Engineer: The site on this bacterial Dabb family protein mixes charged side chains with small hydrophobic ones, mostly on helices. How does a nanobody cover the greasy parts while accommodating the charges?

Target: MSRYRHIVLFWLKDASPAGIAEAREKLLSLQGRIPGLVSLEAEPDAERSERSCDLCLDTLFDSKAALDAYRTHPAHLPVIAYMKEHAAKSCTADYPVR

Starting nanobody: QVQLVESGGGLVQAGGSLRLSCAASERLENVKWMGWFRQAPGKEREFVAAIFWEDGITDYADSVKGRFTISRDNNKNTISLQMNSLKPEDTAVYYCAAVVLLDPDNPKDFDVHWGQGTQVTVSS

Here is the predicted structure of the unmutated complex.
Amino acid sequence: MSRYRHIVLFWLKDASPAGIAEAREKLLSLQGRIPGLVSLEAEPDAERSERSCDLCLDTLFDSKAALDAYRTHPAHLPVIAYMKEHAAKSCTADYPVR
Amino acid sequence: QVQLVESGGGLVQAGGSLRLSCAASERLENVKWMGWFRQAPGKEREFVAAIFWEDGITDYADSVKGRFTISRDNNKNTISLQMNSLKPEDTAVYYCAAVVLLDPDNPKDFDVHWGQGTQVTVSS
């Protein structure tokens, strides 16, 4: 089974350095808590161009099934609620890794 | 609509035990998992334990592993949390949660039901 990558770009309602840092810490709280999560990076955009997001989540899962389980996993729920309140917009990319 | 109702909270001495229960007011369809969260004063709500409906696999927060046991009633959408070796740090409002798929074929399409919470207080 192919490993699976899940990337989310966030545009935050509070895009100040402090607002971005708070959101980043919320995403990092998932580390060690999600079965099948191989790696997680959450980093602010460094270039700050007109097309840039504010914060990028980059996750790698053992399989698509692991990603699907993560979507509803209990540890993920507080993070979903946080981002629903604090993100103005998001977009995602999900794809198998060779 | 569907409501989750917790029971079994209370005051207990450190080292003691409590058993929490959570029942849905109506039968839930397409349950993915049910579980427990807790929130202490001035802290964020944190995950405690979950049991997944399809395979019965359980998951626990590190802080409670080995002390707490989640179980389900196979005939109903009801769960329990047995809490042993309680510590003052376990003091919190405990919330039952259920995640249900709105579309069984689409894992992105789900809903979360929360209970009203039950207080657990562990004194030294």
């Amino acid at each position: 089974m192919s490993r699976y990558r899940h990337i989310v770009l966030f545009w935050l309602k509070d895009a100040s350095p402090a607002g971005i840092a708070e959101a980043r810490e919320k995403l990092l709280s998932l580390q060690g808590r999600i079965p099948g999560l191989v790696s997680l990076e959450a980093e602010p955009d460094a270039e700050r161009s007109e097309r840039s997001c504010d914060l990028c989540l980059d996750t790698l899962f053992d399989s698509k099934a692991a990603l699907d389980a993560y979507r509803t996993h209990p540890a993920h729920l507080p993070v979903i609620a946080y981002m629903k309140e604090h993100a103005a917009k998001s977009c995602t990319a999900d794809y198998p890794v060779r | 609509q569907v409501q989750l109702v917790e029971s079994g909270g209370g005051l207990v001495q450190a080292g003691g035990s409590l058993r929490l229960s959570c029942a849905a007011s109506e039968r839930l369809e397409n349950v993915k998992w049910m579980g427990w969260f807790r929130q202490a004063p001035g802290k964020e709500r944190e995950f405690v334990a979950a049991i997944f409906w399809e395979d019965g696999i359980t998951d626990y927060a590190d802080s409670v592993k080995g002390r707490f046991t989640i179980s389900r009633d196979n005939n109903k959408n009801t769960i329990s949390l047995q809490m042993n070796s309680l510590k003052p740090e376990d003091t919190a409002v405990y919330y039952c949660a259920a995640v249900v798929l709105l579309d069984p074929d689409n894992p992105k399409d789900f809903d979360v039901h929360w209970g009203q919470g039950t207080q657990v207080t562990v004194s030294s």

Analyst: At the start, the binder's Trp33, Phe37, Phe47, Ala50 and Phe52 surround target Pro74, while CDR3 lies against target Asp68, Arg71, Thr72, Leu77 and Ile80. Numbering is sequential along each chain. All structures and binding effects here are computed judgments of a predicted interface, not measurements.

Engineer: What happens with p.Glu54Ser in CDR2 together with p.Val99Met in CDR3?

Analyst: Predicted affinity increases, and this candidate becomes the baseline. Binder position 54 has no stable contact either way. Val99 touches target Thr72 and Leu77, whereas Met99 keeps only Thr72. Elsewhere, binder Asp59 gains a salt bridge to target Arg33, Glu44 and Phe47 reach target Tyr82 and Ala75 respectively, and Phe110 leaves target Arg71. Neither replacement can be credited alone.

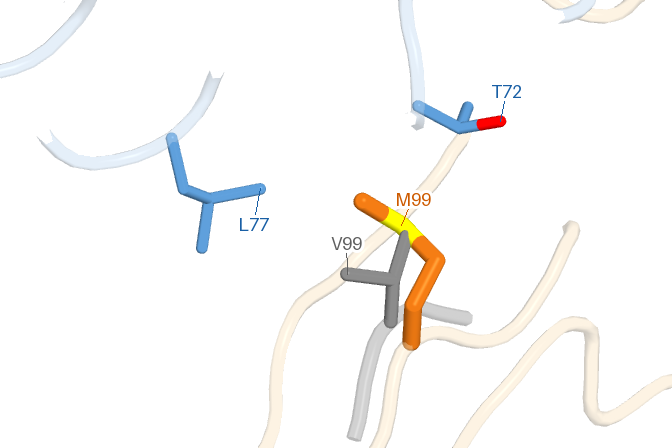
The p.Val99Met replacement beside target Thr72 and Leu77, with the old side chain gray, the new one orange and target residues blue. Dashes in these pictures mark polar contacts in a single prediction; the description keeps to bonds found in a majority of the models.

Engineer: And p.Ala50Met in CDR2?

Analyst: That is computed to be strongly unfavorable. Ala50 rests against target Pro74, and with methionine the complex has no reliable predicted arrangement. The space probably fits a methyl group but not a long chain.

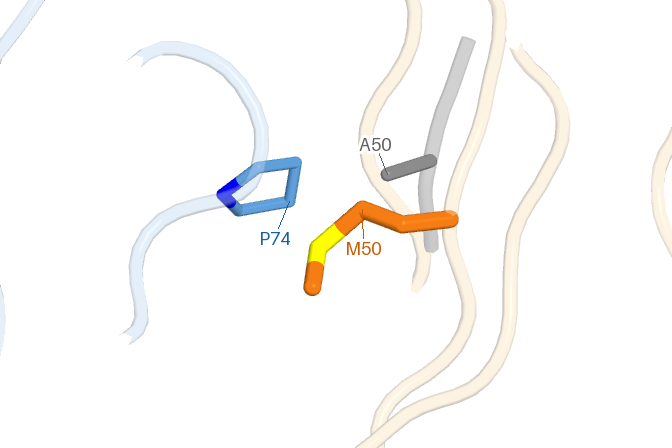
The p.Ala50Met replacement with target Pro74.

Engineer: What about p.Phe110Ser in CDR3?

Analyst: Predicted affinity decreases. The phenyl ring lies against target Thr72, but serine makes no lasting contact, and binder Pro107 and Lys108 lose target Asp68 and Arg71. New salt bridges, from binder Asp62 to target Arg33 and binder Asp109 to target Lys84, evidently fail to compensate.

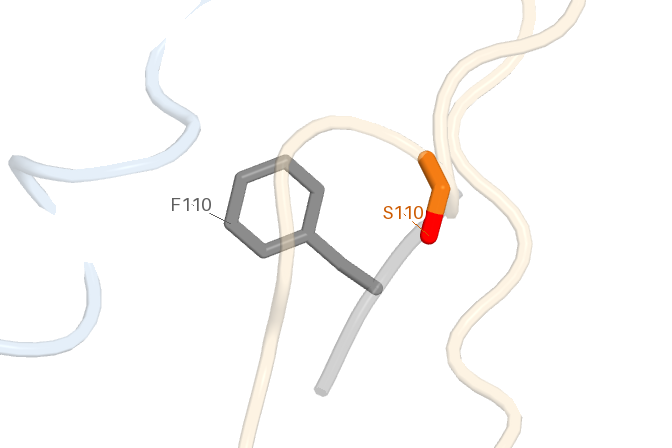
The p.Phe110Ser replacement, with the old binder overlaid on the new pose and no target residue near enough to draw.

Engineer: How does p.Val31Leu in CDR1 fare?

Analyst: It is computed to be favorable and joins the baseline. Neither side chain touches the target consistently. Binder Met99 now reaches target Leu77, while binder Asp59 and Tyr60 lose their bonds to target Arg33. The effect may be indirect, through loop shape, but the contacts don't settle it.

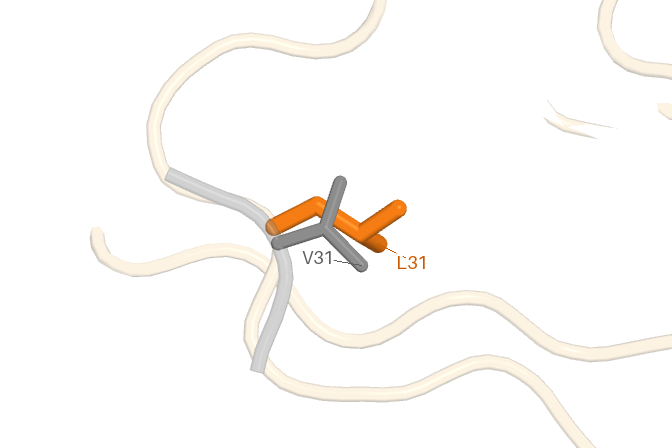
The p.Val31Leu replacement, with no target residue near enough to draw.

Engineer: What does p.Lys108Gly do in CDR3?

Analyst: It lowers predicted affinity. Lys108 packs against target Arg71 despite their shared positive charge. Glycine hardly grazes it, and binder Asp59 loses its hydrogen bond to target His73. Lysine's packing may be worth more than the repulsion costs, or glycine may loosen the loop.

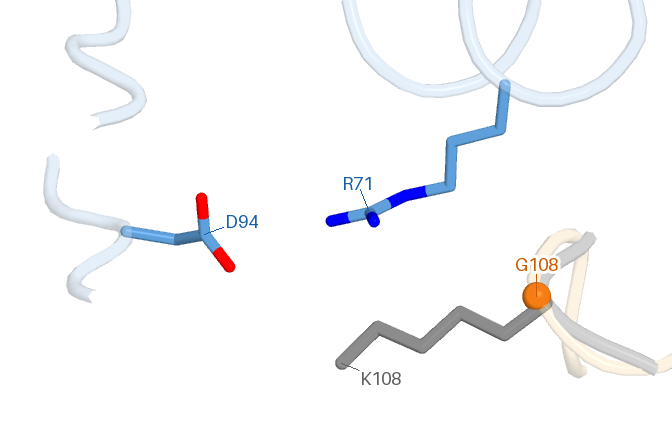
The p.Lys108Gly replacement with target Arg71 and Asp94.

Engineer: Take p.Ala50Leu with p.Phe52Ser, both in CDR2.

Analyst: Predicted affinity decreases sharply. Both original residues contact target Pro74, and the candidate finds no convincing binding geometry. Crowding at position 50 would agree with the methionine result, but losing the ring at 52 could also contribute.

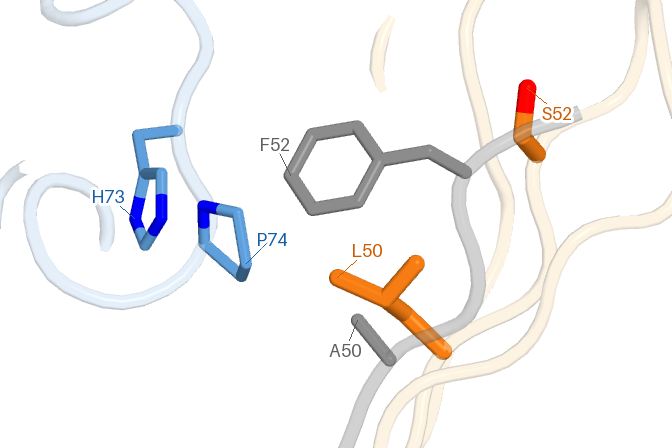
The p.Ala50Leu and p.Phe52Ser replacements with target His73 and Pro74.

Engineer: And p.Phe52Tyr alone?

Analyst: Predicted affinity is essentially unchanged, so the baseline keeps phenylalanine. Phe52 packs against target Pro74, while tyrosine only brushes His73 and Pro74. The added hydroxyl seems tolerated without offering anything.

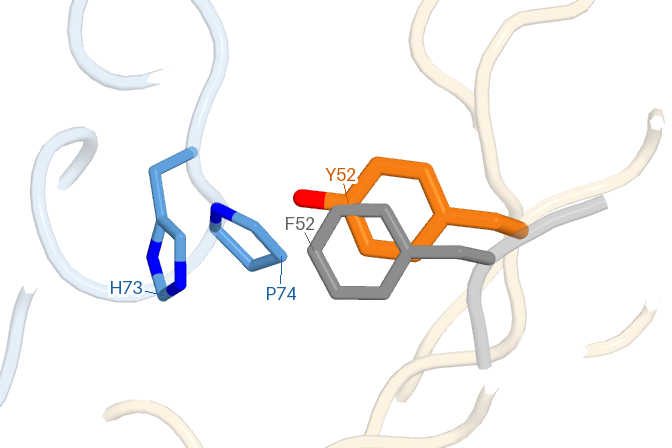
The p.Phe52Tyr replacement with target His73 and Pro74.

Engineer: What comes of p.Met99Gly?

Analyst: The replacement is computed to be unfavorable. Methionine covers target Thr72 and Leu77, and glycine holds neither, presumably leaving a gap. Binder Asp59 also trades its hydrogen bond to target His73 for the Arg33 salt bridge.

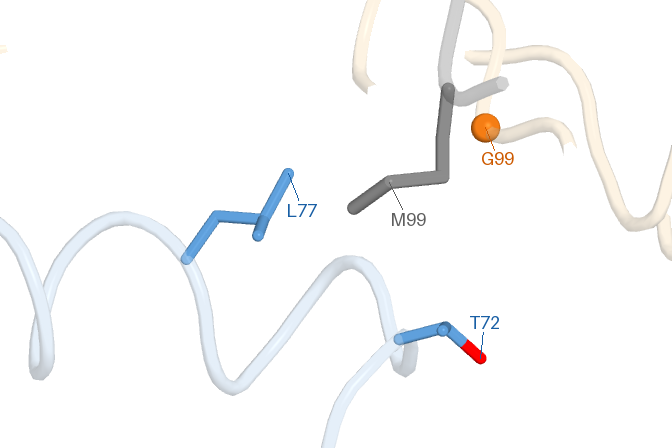
The p.Met99Gly replacement with target Thr72 and Leu77.

Engineer: And p.Met99Leu?

Analyst: Predicted affinity increases, giving a new baseline. Leucine keeps target Thr72 but not Leu77. Binder Asp59 again swaps target His73 for Arg33, which also gains a backbone hydrogen bond from binder Tyr60 and a like-charged neighbor in binder Lys65. Since glycine produces that swap too, I suspect leucine's compact hydrophobic shape matters more.

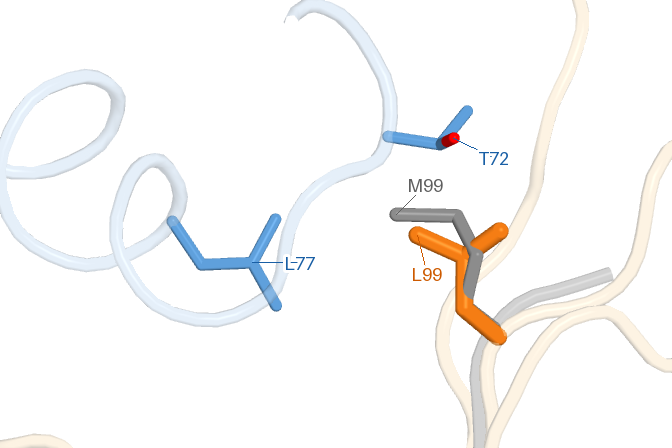
The p.Met99Leu replacement with target Thr72 and Leu77.

Engineer: How about p.Leu99Phe?

Analyst: It is computed to be highly unfavorable. Phenylalanine still touches target Thr72, but binder Phe110 no longer does, while binder Trp114 picks up target Leu77. The bulkier ring may displace its neighbor.

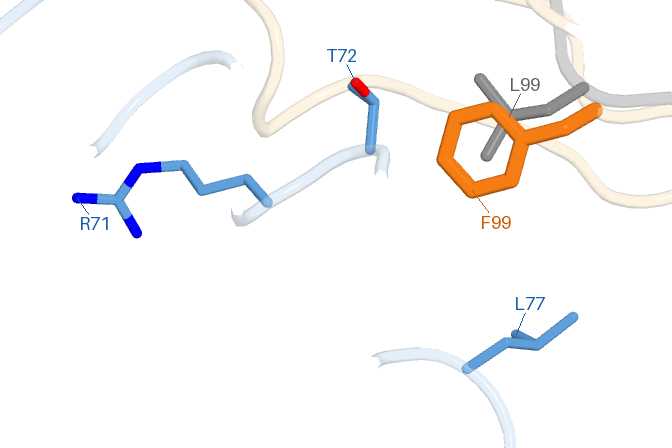
The p.Leu99Phe replacement with target Arg71, Thr72 and Leu77.

Engineer: What does p.Leu99Asn give?

Analyst: A large decrease in predicted affinity. The contact with target Thr72 persists, so contacts alone don't explain it. Asparagine is near leucine in size, and burying its amide without hydrogen-bond partners is a plausible cost.

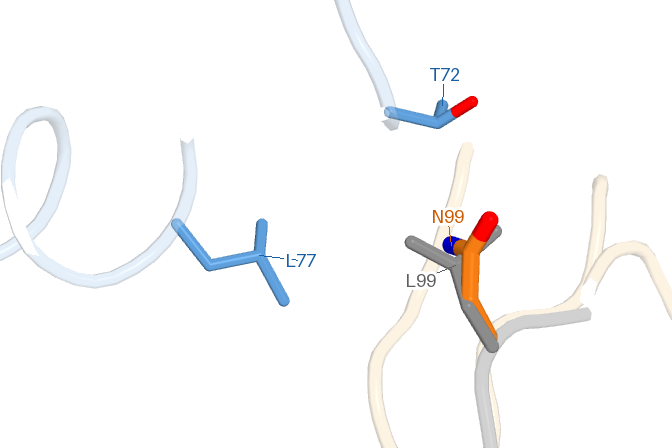
The p.Leu99Asn replacement with target Thr72 and Leu77.

Engineer: Consider p.Pro107Trp in CDR3.

Analyst: Predicted affinity falls steeply. Both residues lie against target Asp68 and Arg71, so no missing contact accounts for it. Proline restricts the backbone and may hold the loop in a shape that tryptophan cannot maintain.

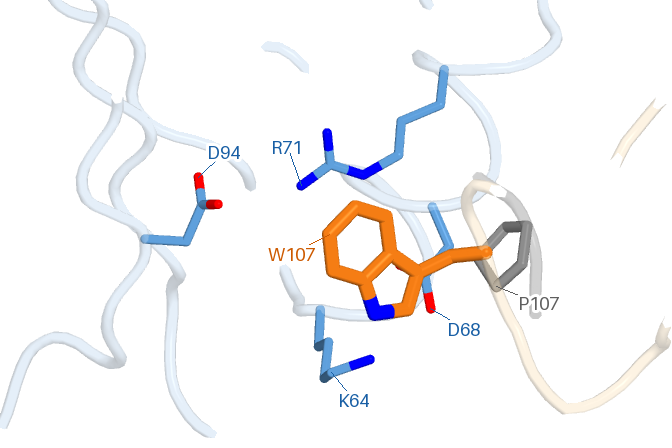
The p.Pro107Trp replacement with target Lys64, Asp68, Arg71 and Asp94.

Engineer: What about p.Phe52Lys?

Analyst: That one is computed to be unfavorable. Lysine gives up the contact with target Pro74, and binder Asp59, Tyr60 and Lys65 all move away from target Arg33. A flat aromatic face likely suits the proline ring better than a flexible, charged chain.

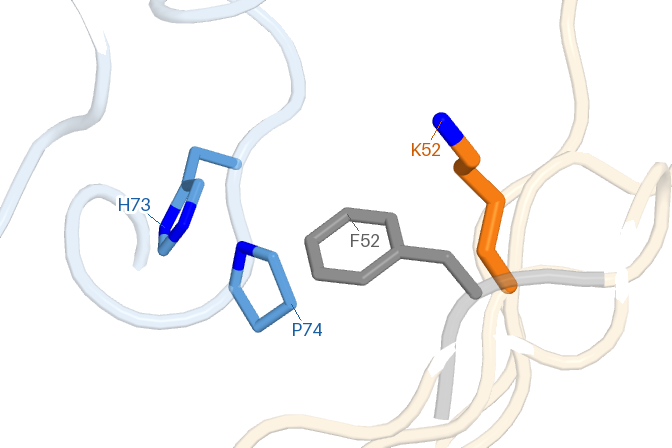
The p.Phe52Lys replacement with target His73 and Pro74.

Engineer: And p.Phe110Asn?

Analyst: Predicted affinity decreases greatly. Like serine, asparagine loses the ring's hold on target Thr72 and finds no stable substitute. Both results suggest that this position needs hydrophobic bulk.

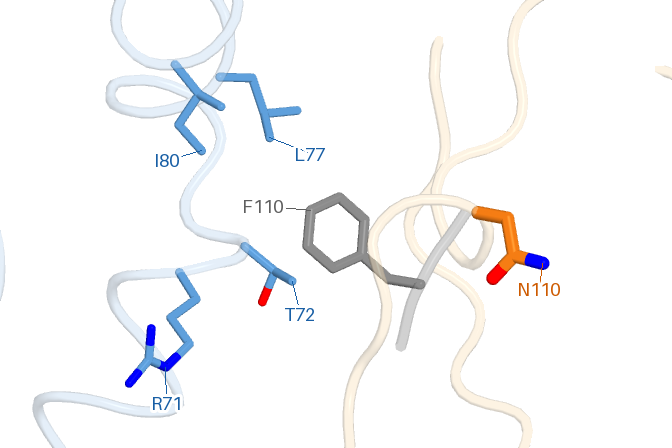
The p.Phe110Asn replacement with target Arg71, Thr72, Leu77 and Ile80.

Engineer: Where does p.Lys108Tyr land?

Analyst: It is computed to be very unfavorable. Tyrosine keeps the packing against target Arg71, removes the like-charge pairing and adds a hydrogen bond, so the contacts don't explain the result. Given the glycine result too, the loop may depend on a long, flexible side chain here.

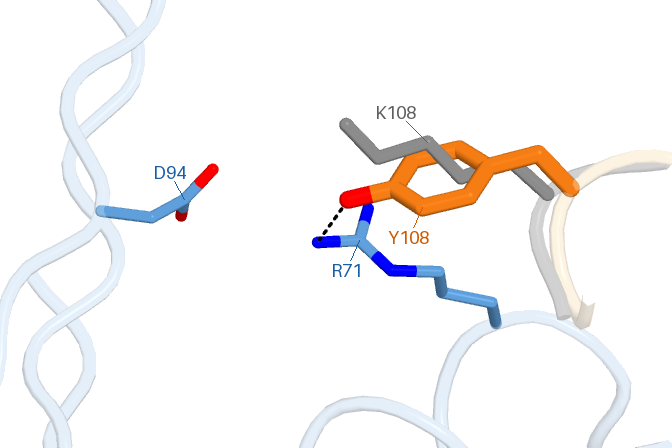
The p.Lys108Tyr replacement with target Arg71 and Asp94.

Engineer: What is the effect of p.Pro107Leu?

Analyst: A large drop in predicted affinity. Leucine retains target Asp68 but loses Arg71. Tryptophan keeps both and also fares badly, which points toward proline's rigidity or small size.

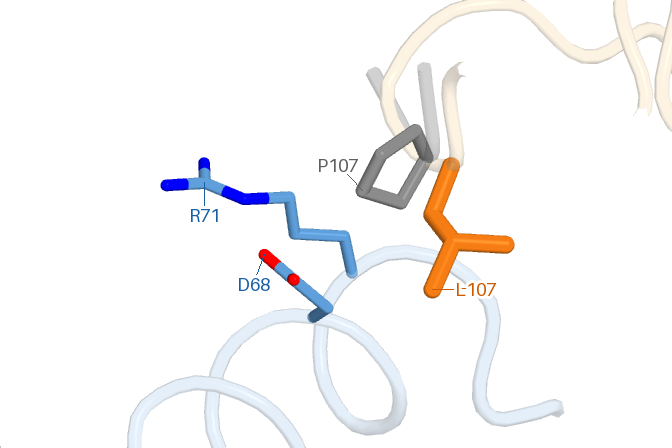
The p.Pro107Leu replacement with target Asp68 and Arg71.

Engineer: Which design is best overall?

Analyst: The baseline carrying p.Val31Leu, p.Glu54Ser and p.Val99Leu. Its predicted affinity is far above the start's, and its interface is modelled with confidence.

Final nanobody: QVQLVESGGGLVQAGGSLRLSCAASERLENLKWMGWFRQAPGKEREFVAAIFWSDGITDYADSVKGRFTISRDNNKNTISLQMNSLKPEDTAVYYCAALVLLDPDNPKDFDVHWGQGTQVTVSS

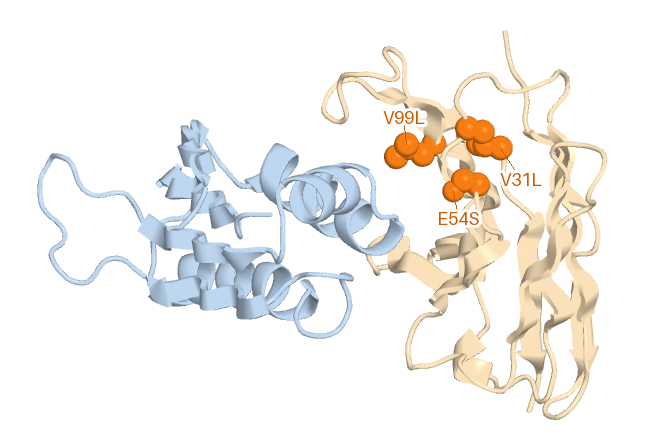
The whole final complex, with the target pale blue, the binder pale orange and side chains differing from the start as orange spheres.

Engineer: So what does this target want from a binder?

Analyst: The predictions favor a close fit around target Pro74, with small Ala50 and an aromatic residue at binder position 52. Binder Trp33, Phe37 and Phe47 complete that pocket, and Val112 covers target Leu77. These go untested, as do the salt bridges from binder Glu44 to target Lys26 and binder Asp59 to target Arg33.

Target Thr72 is best served by medium-sized, aliphatic Leu99 and bulky, hydrophobic Phe110, and target Asp68 and Arg71 by Pro107, with Lys108 alongside Arg71. Leu31 is favored without direct contact, while Ser54's own contribution is unresolved.

The predictions argue against enlarging position 50, lysine at 52, glycine, an amide or an aromatic ring at 99, and small polar residues at 110. They also discourage exchanging Pro107 for something larger, or Lys108 for glycine or tyrosine, even when the new contacts look attractive.